Nanobody design against a Flavobacteriaceae nuclear transport factor 2 family protein

Target sequence: MLSTVLLLAVLACKESNEIDFDKEKQAILKLHKAQRDYHFDKDSIAFANQLSNQFISVNKGEIKKPERSHTISRYHNYFSSVEFLKWDDISDPVIRFSNDGSMAYTIVDKIVEVSNKAIEGSLSKDKTHFAWTAIYKKYGNEWKIDCVTSTNKPVKD

Starting nanobody, numbered sequentially rather than by an antibody scheme: QVQLVESGGGLVQAGDSLRLSCAASGRTDSIAFMAWFRQAPGKEREFVAAIFWGGDSTYYADSVRGRFTISKDNAKNTVNLRMNSLKSEDTAIYYCAALVSSKLSLARRPEAYNYWGQGTQVTVSS

Predicted complex (target, then binder):
């Protein structure tokens, strides 16, 4: 009787202290989905706002820690040079959390198709298959992207 | 709040050059684009040129490309429009405007702009 009451009290305390990972998953998914809107709306500042002050980019054997102003300028220039035809998940992202809910990672499988405005007639289309890991860290009550490791390959049509 | 004050308008002959300036004051840290619009009598306000404040990217209406140059000085919070080879159809009130959104799709749209100057008259006589 006494051991049964103690067990129930312990279980109740653990449940009340648990992180709601379903809520945190929806928060990450909302940020993930918003990235598509930022590409089609060509919103460089809104995209840069998802990055932490500690952001690290890893791509093609390079490790970069770009300043916020450089990220904004680089994405603005990219956005002005193309039109997005596709910026779509091939499959749902994998979303996983650390046990203490302070960090998350996503595995993203993405197809990106653009037409280049810099080429006469804007007829050049490039389709690229991206696969990346995005590491999110929680700063206060906000998730920010702390690191992206990205790979890609061209897709012929 | 952001205040914008234009200067440099006037009467010139066709073929002449003119330089407009716009000084921004107040809470300017939120500005993503600065632009020039113009309005001729009886016409809608139309896009002339814009510059992205976070970089050096510039955008022009087709009717002014190659003749007009937009530039900025971030330290002085000013934007300039150098107008070369002026034509009678360039006659208008020129307005400086500021946009707080970095959405490039909005940069040419007058209804998207948050802050406006009072305008400066440019008159080009033949």
């Amino acid at each position: 009787m006494l051991s049964t009451v103690l067990l129930l009290a312990v279980l109740a305390c653990k449940e009340s202290n648990e992180i709601d990972f379903d809520k945190e998953k929806q928060a990450i998914l909302k940020l993930h989905k918003a990235q598509r809107d930022y590409h089609f709306d060509k919103d460089s500042i809104a995209f840069a706002n998802q990055l932490s002050n500690q952001f690290i980019s890893v791509n093609k054997g390079e490790i970069k820690k770009p300043e916020r102003s450089h990220t904004i300028s680089r994405y603005h220039n990219y956005f002005s040079s193309v039109e997005f035809l596709k910026w779509d998940d091939i499959s749902d992202p994998v979303i996983r959390f650390s046990n203490d809910g302070s960090m998350a990672y996503t595995i993203v499988d993405k197809i990106v198709e653009v037409s280049n405005k810099a080429i006469e007639g804007s007829l050049s289309k490039d389709k690229t298959h991206f696969a990346w890991t995005a590491i999110y860290k929680k700063y206060g009550n906000e998730w920010k992207i702390d690191c992206v490791t990205s790979t890609n390959k061209p897709v012929k049509d | 709040q952001v205040q914008l004050v234009e200067s440099g308008g006037g009467l010139v002959q066709a073929g002449d050059s003119l330089r407009l300036s716009c000084a921004a004051s107040g809470r300017t840290d939120s500005i993503a684009f600065m632009a020039w619009f113009r309005q001729a009598p009886g016409k809608e306000r139309e896009f002339v040129a814009a510059i992205f404040w976070g970089g050096d990217s510039t955008y022009y209406a087709d009717s002014v490309r190659g003749r007009f140059t937009i530039s900025k000085d971030n330290a002085k919070n000013t934007v300039n429009l150098r107008m070369n080879s002026l034509k009678s159809e360039d006659t208008a009130i020129y307005y400086c405007a500021a946009l707080v959104s970095s959405k490039l799709s909005l940069a040419r749209r007058p209804e998207a702009y948050n802050y406006w100057g009072q305008g400066t008259q440019v008159t080009v006589s033949s």

All structures here were computed, and every verdict on binding is a prediction drawn from them, not a measurement.

1. The first design introduced Gly54Leu into CDR2 of the nanobody, where the glycine had only grazed target Ser69 and Ser73. Predicted affinity rose, and this design replaced the starting sequence as the incumbent. Leu54 lay against target Ile45 and Ile72, which sit in separate helical stretches. The likely explanation was that a leucine could cover a hydrophobic patch that glycine, having no side chain, had left open.

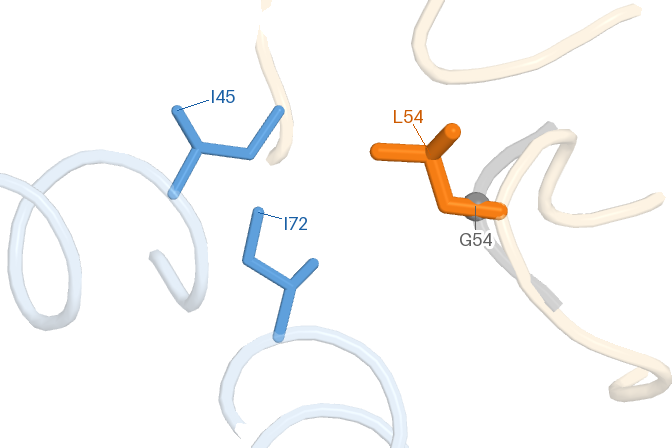
Gly54Leu beside target Ile45 and Ile72, with the old residue in gray, the new one in orange and the target's residues in blue. Only one of the repeated predictions is pictured each time, with dashes for its possible hydrogen bonds; only those that persist from model to model count as bonds in the text.

2. Ala32Ile in CDR1 was paired with Ser57Ala in CDR2. Ala32 had been at the edge of contact with target Ile45, and Ser57 had hydrogen-bonded to target Asn77. The pair was predicted to be deleterious and was dropped. Ile32 did reach target Ile45, but Ala57 had no hydroxyl to offer Asn77. Elsewhere, nanobody Leu54 left target Ile72, and nanobody Ser102 lost its hydrogen bonds to the backbone of target Ser44 and Ile45. New contacts from CDR3 to target Asp41 and His76 evidently did not compensate, though neither mutation could be blamed individually.

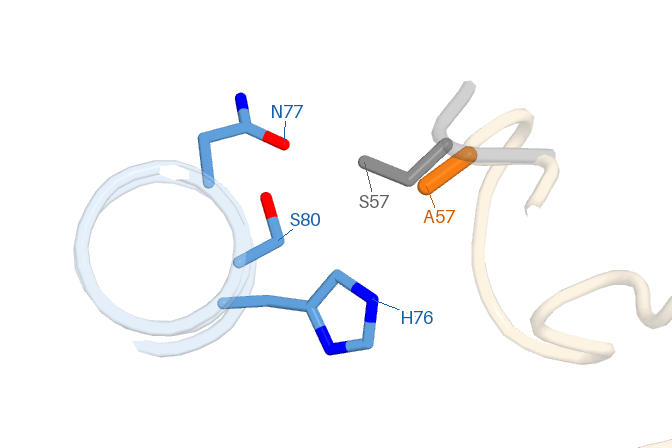
Ser57Ala, shown with target His76, Asn77 and Ser80.

3. Ser57Tyr, made alone, exchanged the small hydrogen-bonding partner of target Asn77 for an aromatic residue that also carried a hydroxyl. Predicted affinity fell, so the incumbent stood. Tyr57 spread across target Ser73, His76 and Asn77 and hydrogen-bonded to Ser73, including its backbone, but the bond to Asn77 was gone. A short polar side chain placed just right for Asn77 may have been worth more than this broader contact.

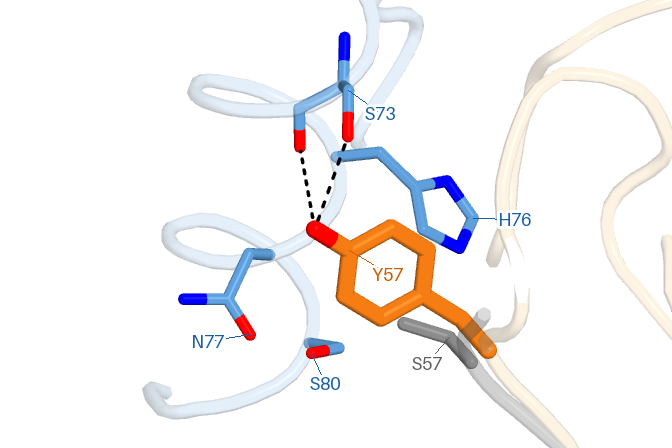
Ser57Tyr, shown with target Ser73, His76, Asn77 and Ser80.

4. The next design combined Leu54Phe with Ser105Arg in CDR3. Leu54 had rested on target Ile45 and Ile72, while Ser105 had only brushed target Asp41. Predicted affinity rose sharply, and both mutations passed into the new incumbent. Phe54 kept the isoleucine contacts, extended to target Ser69 and Ser73, and hydrogen-bonded to Ser73 through its own backbone. Arg105 formed a salt bridge with target Asp41. Fuller coverage of the helix by the ring and the new charge pair were both plausible contributors, and this design could not separate them.

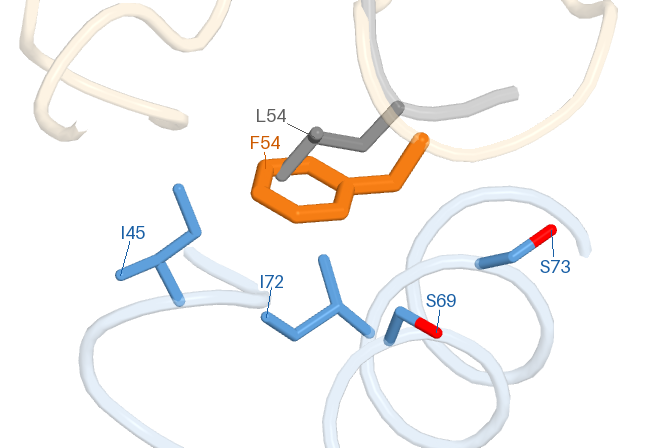
Leu54Phe among target Ile45, Ser69, Ile72 and Ser73.

5. Gly55Gln and Ser102Phe were introduced together. Gly55 had just skimmed target Ser73, whereas Ser102 had lain against target Ile45 and hydrogen-bonded to Asp43 and the backbone of Ser44 and Ile45. The combination was predicted to be strongly deleterious and was discarded. The nanobody could no longer be placed reliably on the target, so there were no new contacts to interpret. A phenylalanine side chain cannot make the serine's hydrogen bonds and may have been too large for their niche, but the glutamine could also have done harm.

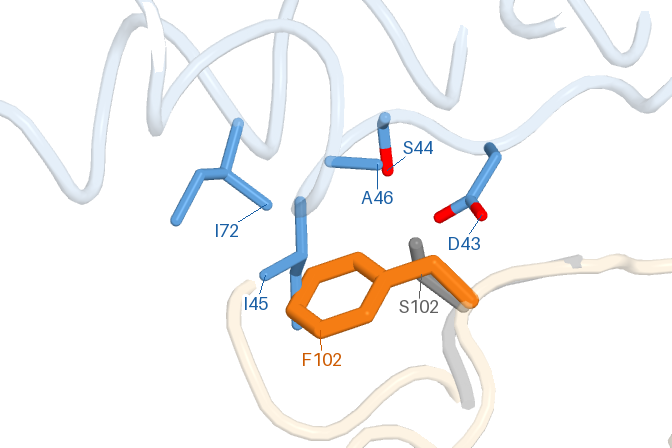
Ser102Phe, with the variant laid onto the earlier design's pose, near target Asp43, Ser44, Ile45, Ala46 and Ile72.

6. Leu104Phe enlarged a CDR3 residue that had contacted target Lys42 and Ser80 and made a main-chain hydrogen bond with Lys42. The mutation was predicted to be neutral, and the incumbent kept its leucine. Phe104 preserved all of these interactions and also reached target His76. Meanwhile nanobody Arg105 traded its salt bridge with target Asp41 for one with Glu83, coming close to the like-charged Lys42. Position 104 appeared to accept either large hydrophobic residue, with no net reward for the ring.

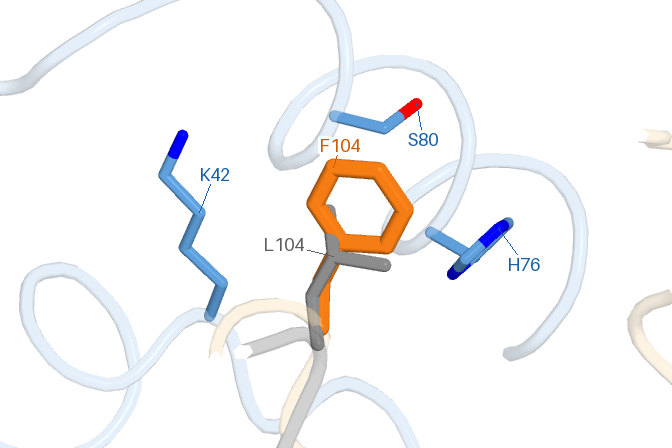
Leu104Phe, shown with target Lys42, His76 and Ser80.

7. Phe52Ile and Gly55Ser both altered CDR2, where Phe52 had leaned on target Ile72 and His76 and Gly55 had made slight contact with target Ser73. Predicted affinity fell steeply, leaving the incumbent in place. No trustworthy binding arrangement emerged. Isoleucine may have been a poor substitute for a flat ring against the helix, or serine may have disturbed the loop, and the two possibilities could not be distinguished.

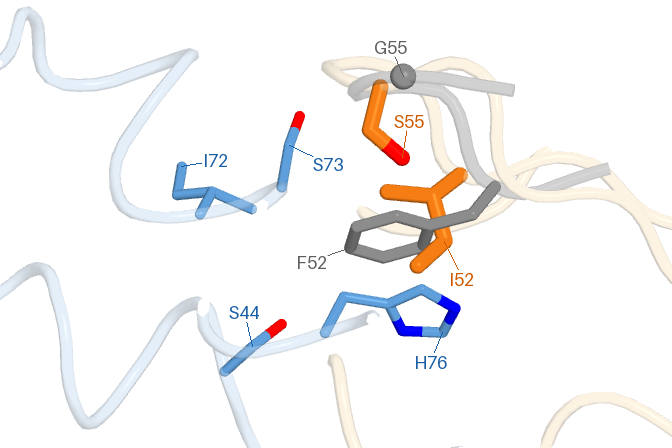
Phe52Ile and Gly55Ser, shown with target Ser44, Ile72, Ser73 and His76.

8. Phe54Thr and Tyr59Ile replaced two aromatic residues of CDR2. Phe54 had covered target Ile45, Ser69, Ile72 and Ser73, and Tyr59 had both rested against and hydrogen-bonded to target His76. This design was predicted to be highly deleterious and was not kept. Thr54 retained only a glancing contact with target Ile45, and Ile59 had no consistent partner. Nanobody Ser57 and Ser102 also lost their hydrogen bonds to target Asn77 and the Ser44–Ile45 backbone, respectively, although a few contacts formed elsewhere. Removing both rings probably let the whole nanobody settle less snugly.

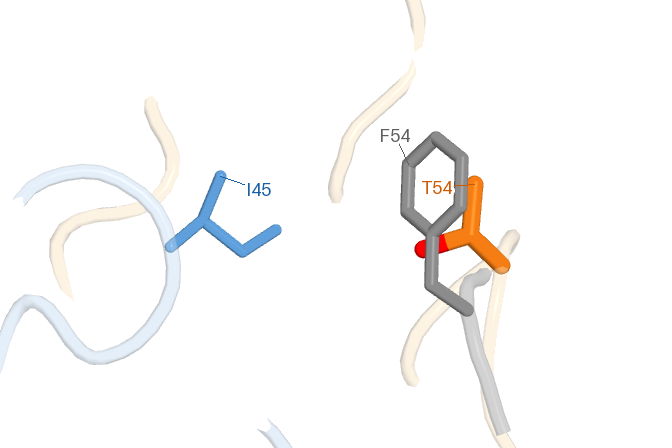
Phe54Thr near target Ile45, with the old nanobody laid onto the new pose.

9. Leu104Ala shortened the side chain that had lain against target Lys42 and Ser80, at the residue whose backbone bonded to Lys42. The result was a large fall in predicted affinity, and the leucine stayed. Ala104 scarcely reached target Lys42 and His76, the main-chain hydrogen bond disappeared, and nanobody Tyr59 no longer pressed against His76. Since phenylalanine had been tolerated, the likely requirement was hydrophobic bulk, which could both fill the space and hold the backbone in position to bond.

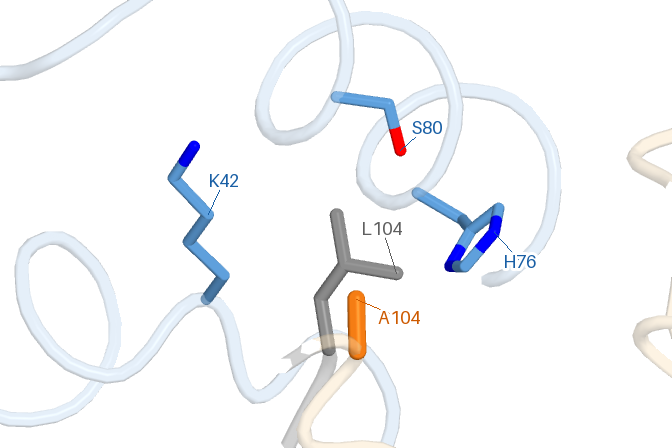
Leu104Ala, shown with target Lys42, His76 and Ser80.

10. Ser30Ile in CDR1 was combined with Arg105Gly. Ser30 had made no persistent contact with the target, while Arg105 had been salt-bridged to target Asp41. The pair was predicted to be beneficial, and the design became the incumbent with both mutations. Neither Ile30 nor Gly105 touched the target consistently, so the contacts did not explain the gain. The salt bridge was dispensable in this background, which hinted that Phe54 had mattered more than Arg105 in design 4.

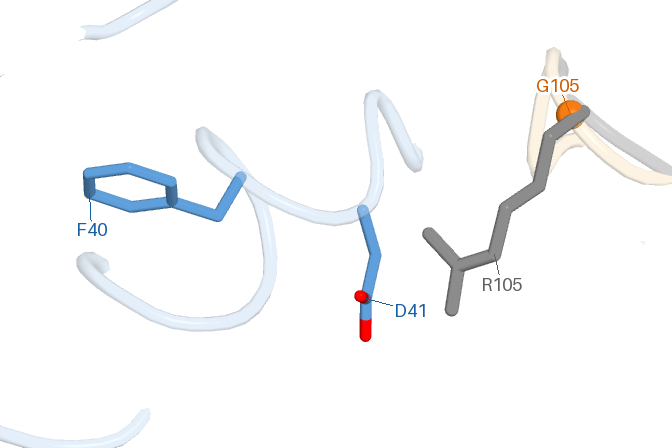
Arg105Gly, shown with target Phe40 and Asp41.

11. Phe33Leu in CDR1 was accompanied by Phe54Pro. Phe33 had sat against target His76, and Phe54 had spanned target Ile45, Ser69, Ile72 and Ser73. Predicted affinity dropped a long way, and neither mutation was retained. Leu33 lost steady contact with the target, and Pro54 held on to target Ile72 alone. Nanobody Phe52 gained contact with target Ile45, and Leu104 with target His76 and Phe79, apparently without making up the deficit. As in design 8, smaller residues seemed unable to cover what two rings had covered, though the share of each was unknown.

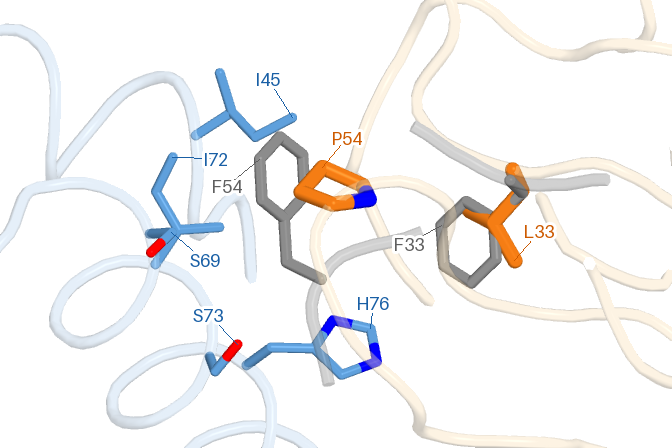
Phe54Pro and Phe33Leu, shown with target Ile45, Ser69, Ile72, Ser73 and His76.

12. Gly55Pro changed only the glycine that had hovered near target Ser73. It was predicted to be deleterious, and the incumbent was unchanged. Pro55 made firmer contact with target Ser73, but neighbouring Phe54 lost its own packing there. Proline may have competed with the ring for space, or denied the loop a backbone shape available to glycine.

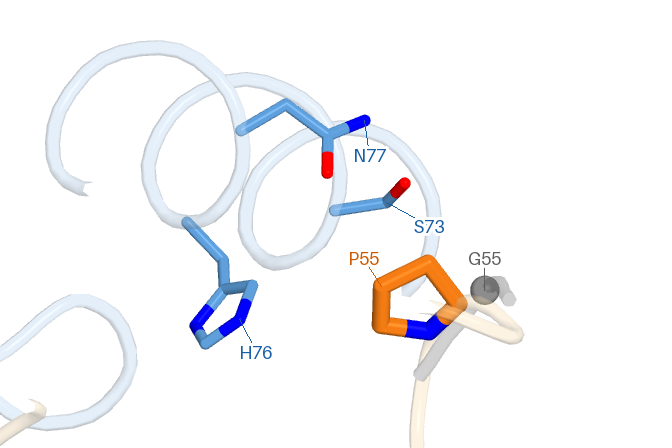
Gly55Pro, shown with target Ser73, His76 and Asn77.

13. Gly55Leu put a larger, more flexible side chain at the same lightly contacting position beside target Ser73. Predicted affinity fell markedly, further than with proline, and the mutation was rejected. Once again the new residue settled against target Ser73 while nanobody Phe54 drew away from it. The repetition suggested that glycine's value lay in leaving Phe54 room to seat itself.

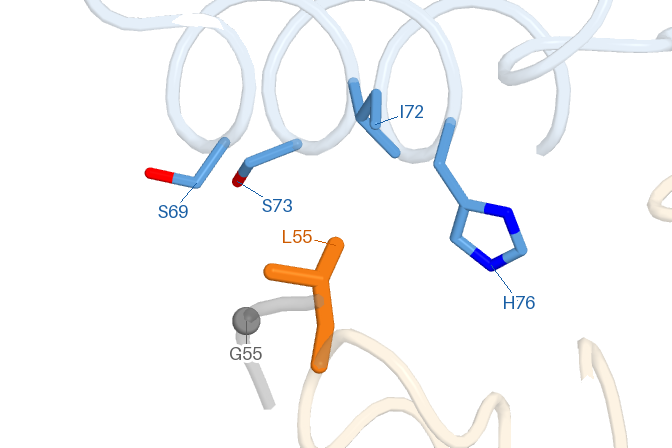
Gly55Leu, shown with target Ser69, Ile72, Ser73 and His76.

14. Gly55Tyr was joined by Ser102Gly. Gly55 had lain just within reach of target Ser73, and Ser102 had hydrogen-bonded to target Asp43 and the Ser44–Ile45 backbone. Together they were predicted to be severely deleterious, so the incumbent remained. Tyr55 contacted target Ser73 and Asn77, while nanobody Phe54 lost target Ser69 and Ser73, and nanobody Ser57 lost its bond to target Asn77. Gly102 only skirted target residues 42 to 45, without the serine's hydrogen bonds. Crowding in CDR2 and a missing polar anchor in CDR3 could each have contributed.

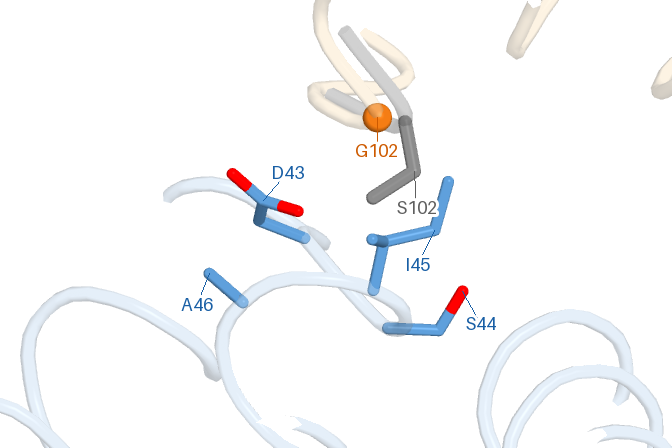
Ser102Gly, shown with target Asp43, Ser44, Ile45 and Ala46.

15. Ser57Gln was combined with Lys103Thr in CDR3. Ser57 had hydrogen-bonded to target Asn77, and Lys103 had lain along target Asp41 and Asp43. Predicted affinity fell substantially, and the design was set aside. Gln57 contacted target His76 but made no bond to Asn77, and nanobody Phe54 slipped off target Ser73. Thr103 still touched target Asp41 and hydrogen-bonded to Asp43, but carried no positive charge to complement them. Either the lost bond or the lost charge could have been responsible.

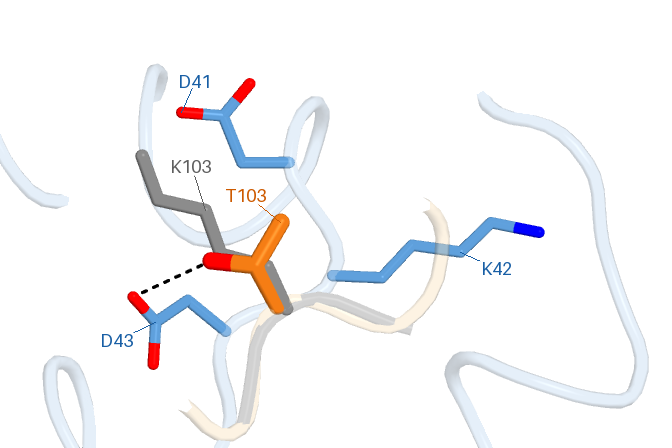
Lys103Thr, shown with target Asp41, Lys42 and Asp43.

The best design overall was design 10, which carried Ser30Ile, Gly54Phe and Ser105Gly relative to the start. Its interface was modelled with confidence, and its predicted affinity was far above that of the starting nanobody.

Final sequence: QVQLVESGGGLVQAGDSLRLSCAASGRTDIIAFMAWFRQAPGKEREFVAAIFWFGDSTYYADSVRGRFTISKDNAKNTVNLRMNSLKSEDTAIYYCAALVSSKLGLARRPEAYNYWGQGTQVTVSS

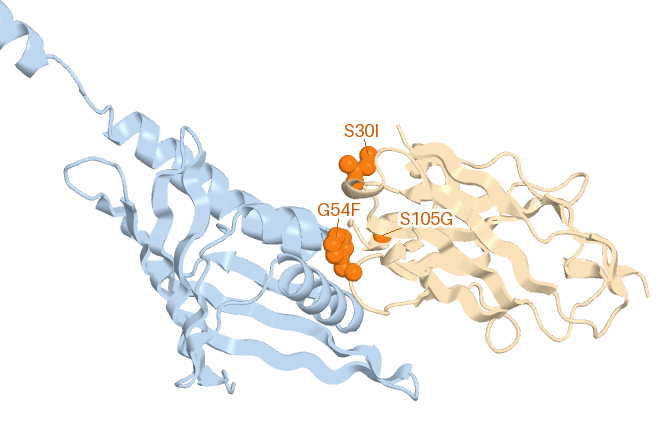
The whole final complex, with the target in pale blue, the nanobody in pale orange and the side chains that differ from the start as orange spheres.

On the target's helical face, the predictions favored a large hydrophobic residue at nanobody position 54, covering target Ile45 and Ile72. The best designs had phenylalanine there, reaching Ser69 and Ser73 as well. They also favored keeping nanobody Phe33, Phe52 and Tyr59 around target His76, although these rings were only ever replaced alongside another mutation. Nanobody position 57 did best as serine, the only residue tried there that hydrogen-bonded to target Asn77.

Along target residues 41 to 45, the predictions favored a small hydroxyl-bearing residue at nanobody position 102 and lysine at 103 beside the two aspartates, again on evidence from paired mutations. Position 104 needed hydrophobic bulk, either leucine or phenylalanine, with its backbone bonded to target Lys42. A salt bridge from position 105 was not required. The changes to avoid were replacing nanobody Gly55, shrinking Leu104, stripping out the aromatic residues, and adding contacts at the expense of the hydrogen bonds made by Ser57 and Ser102.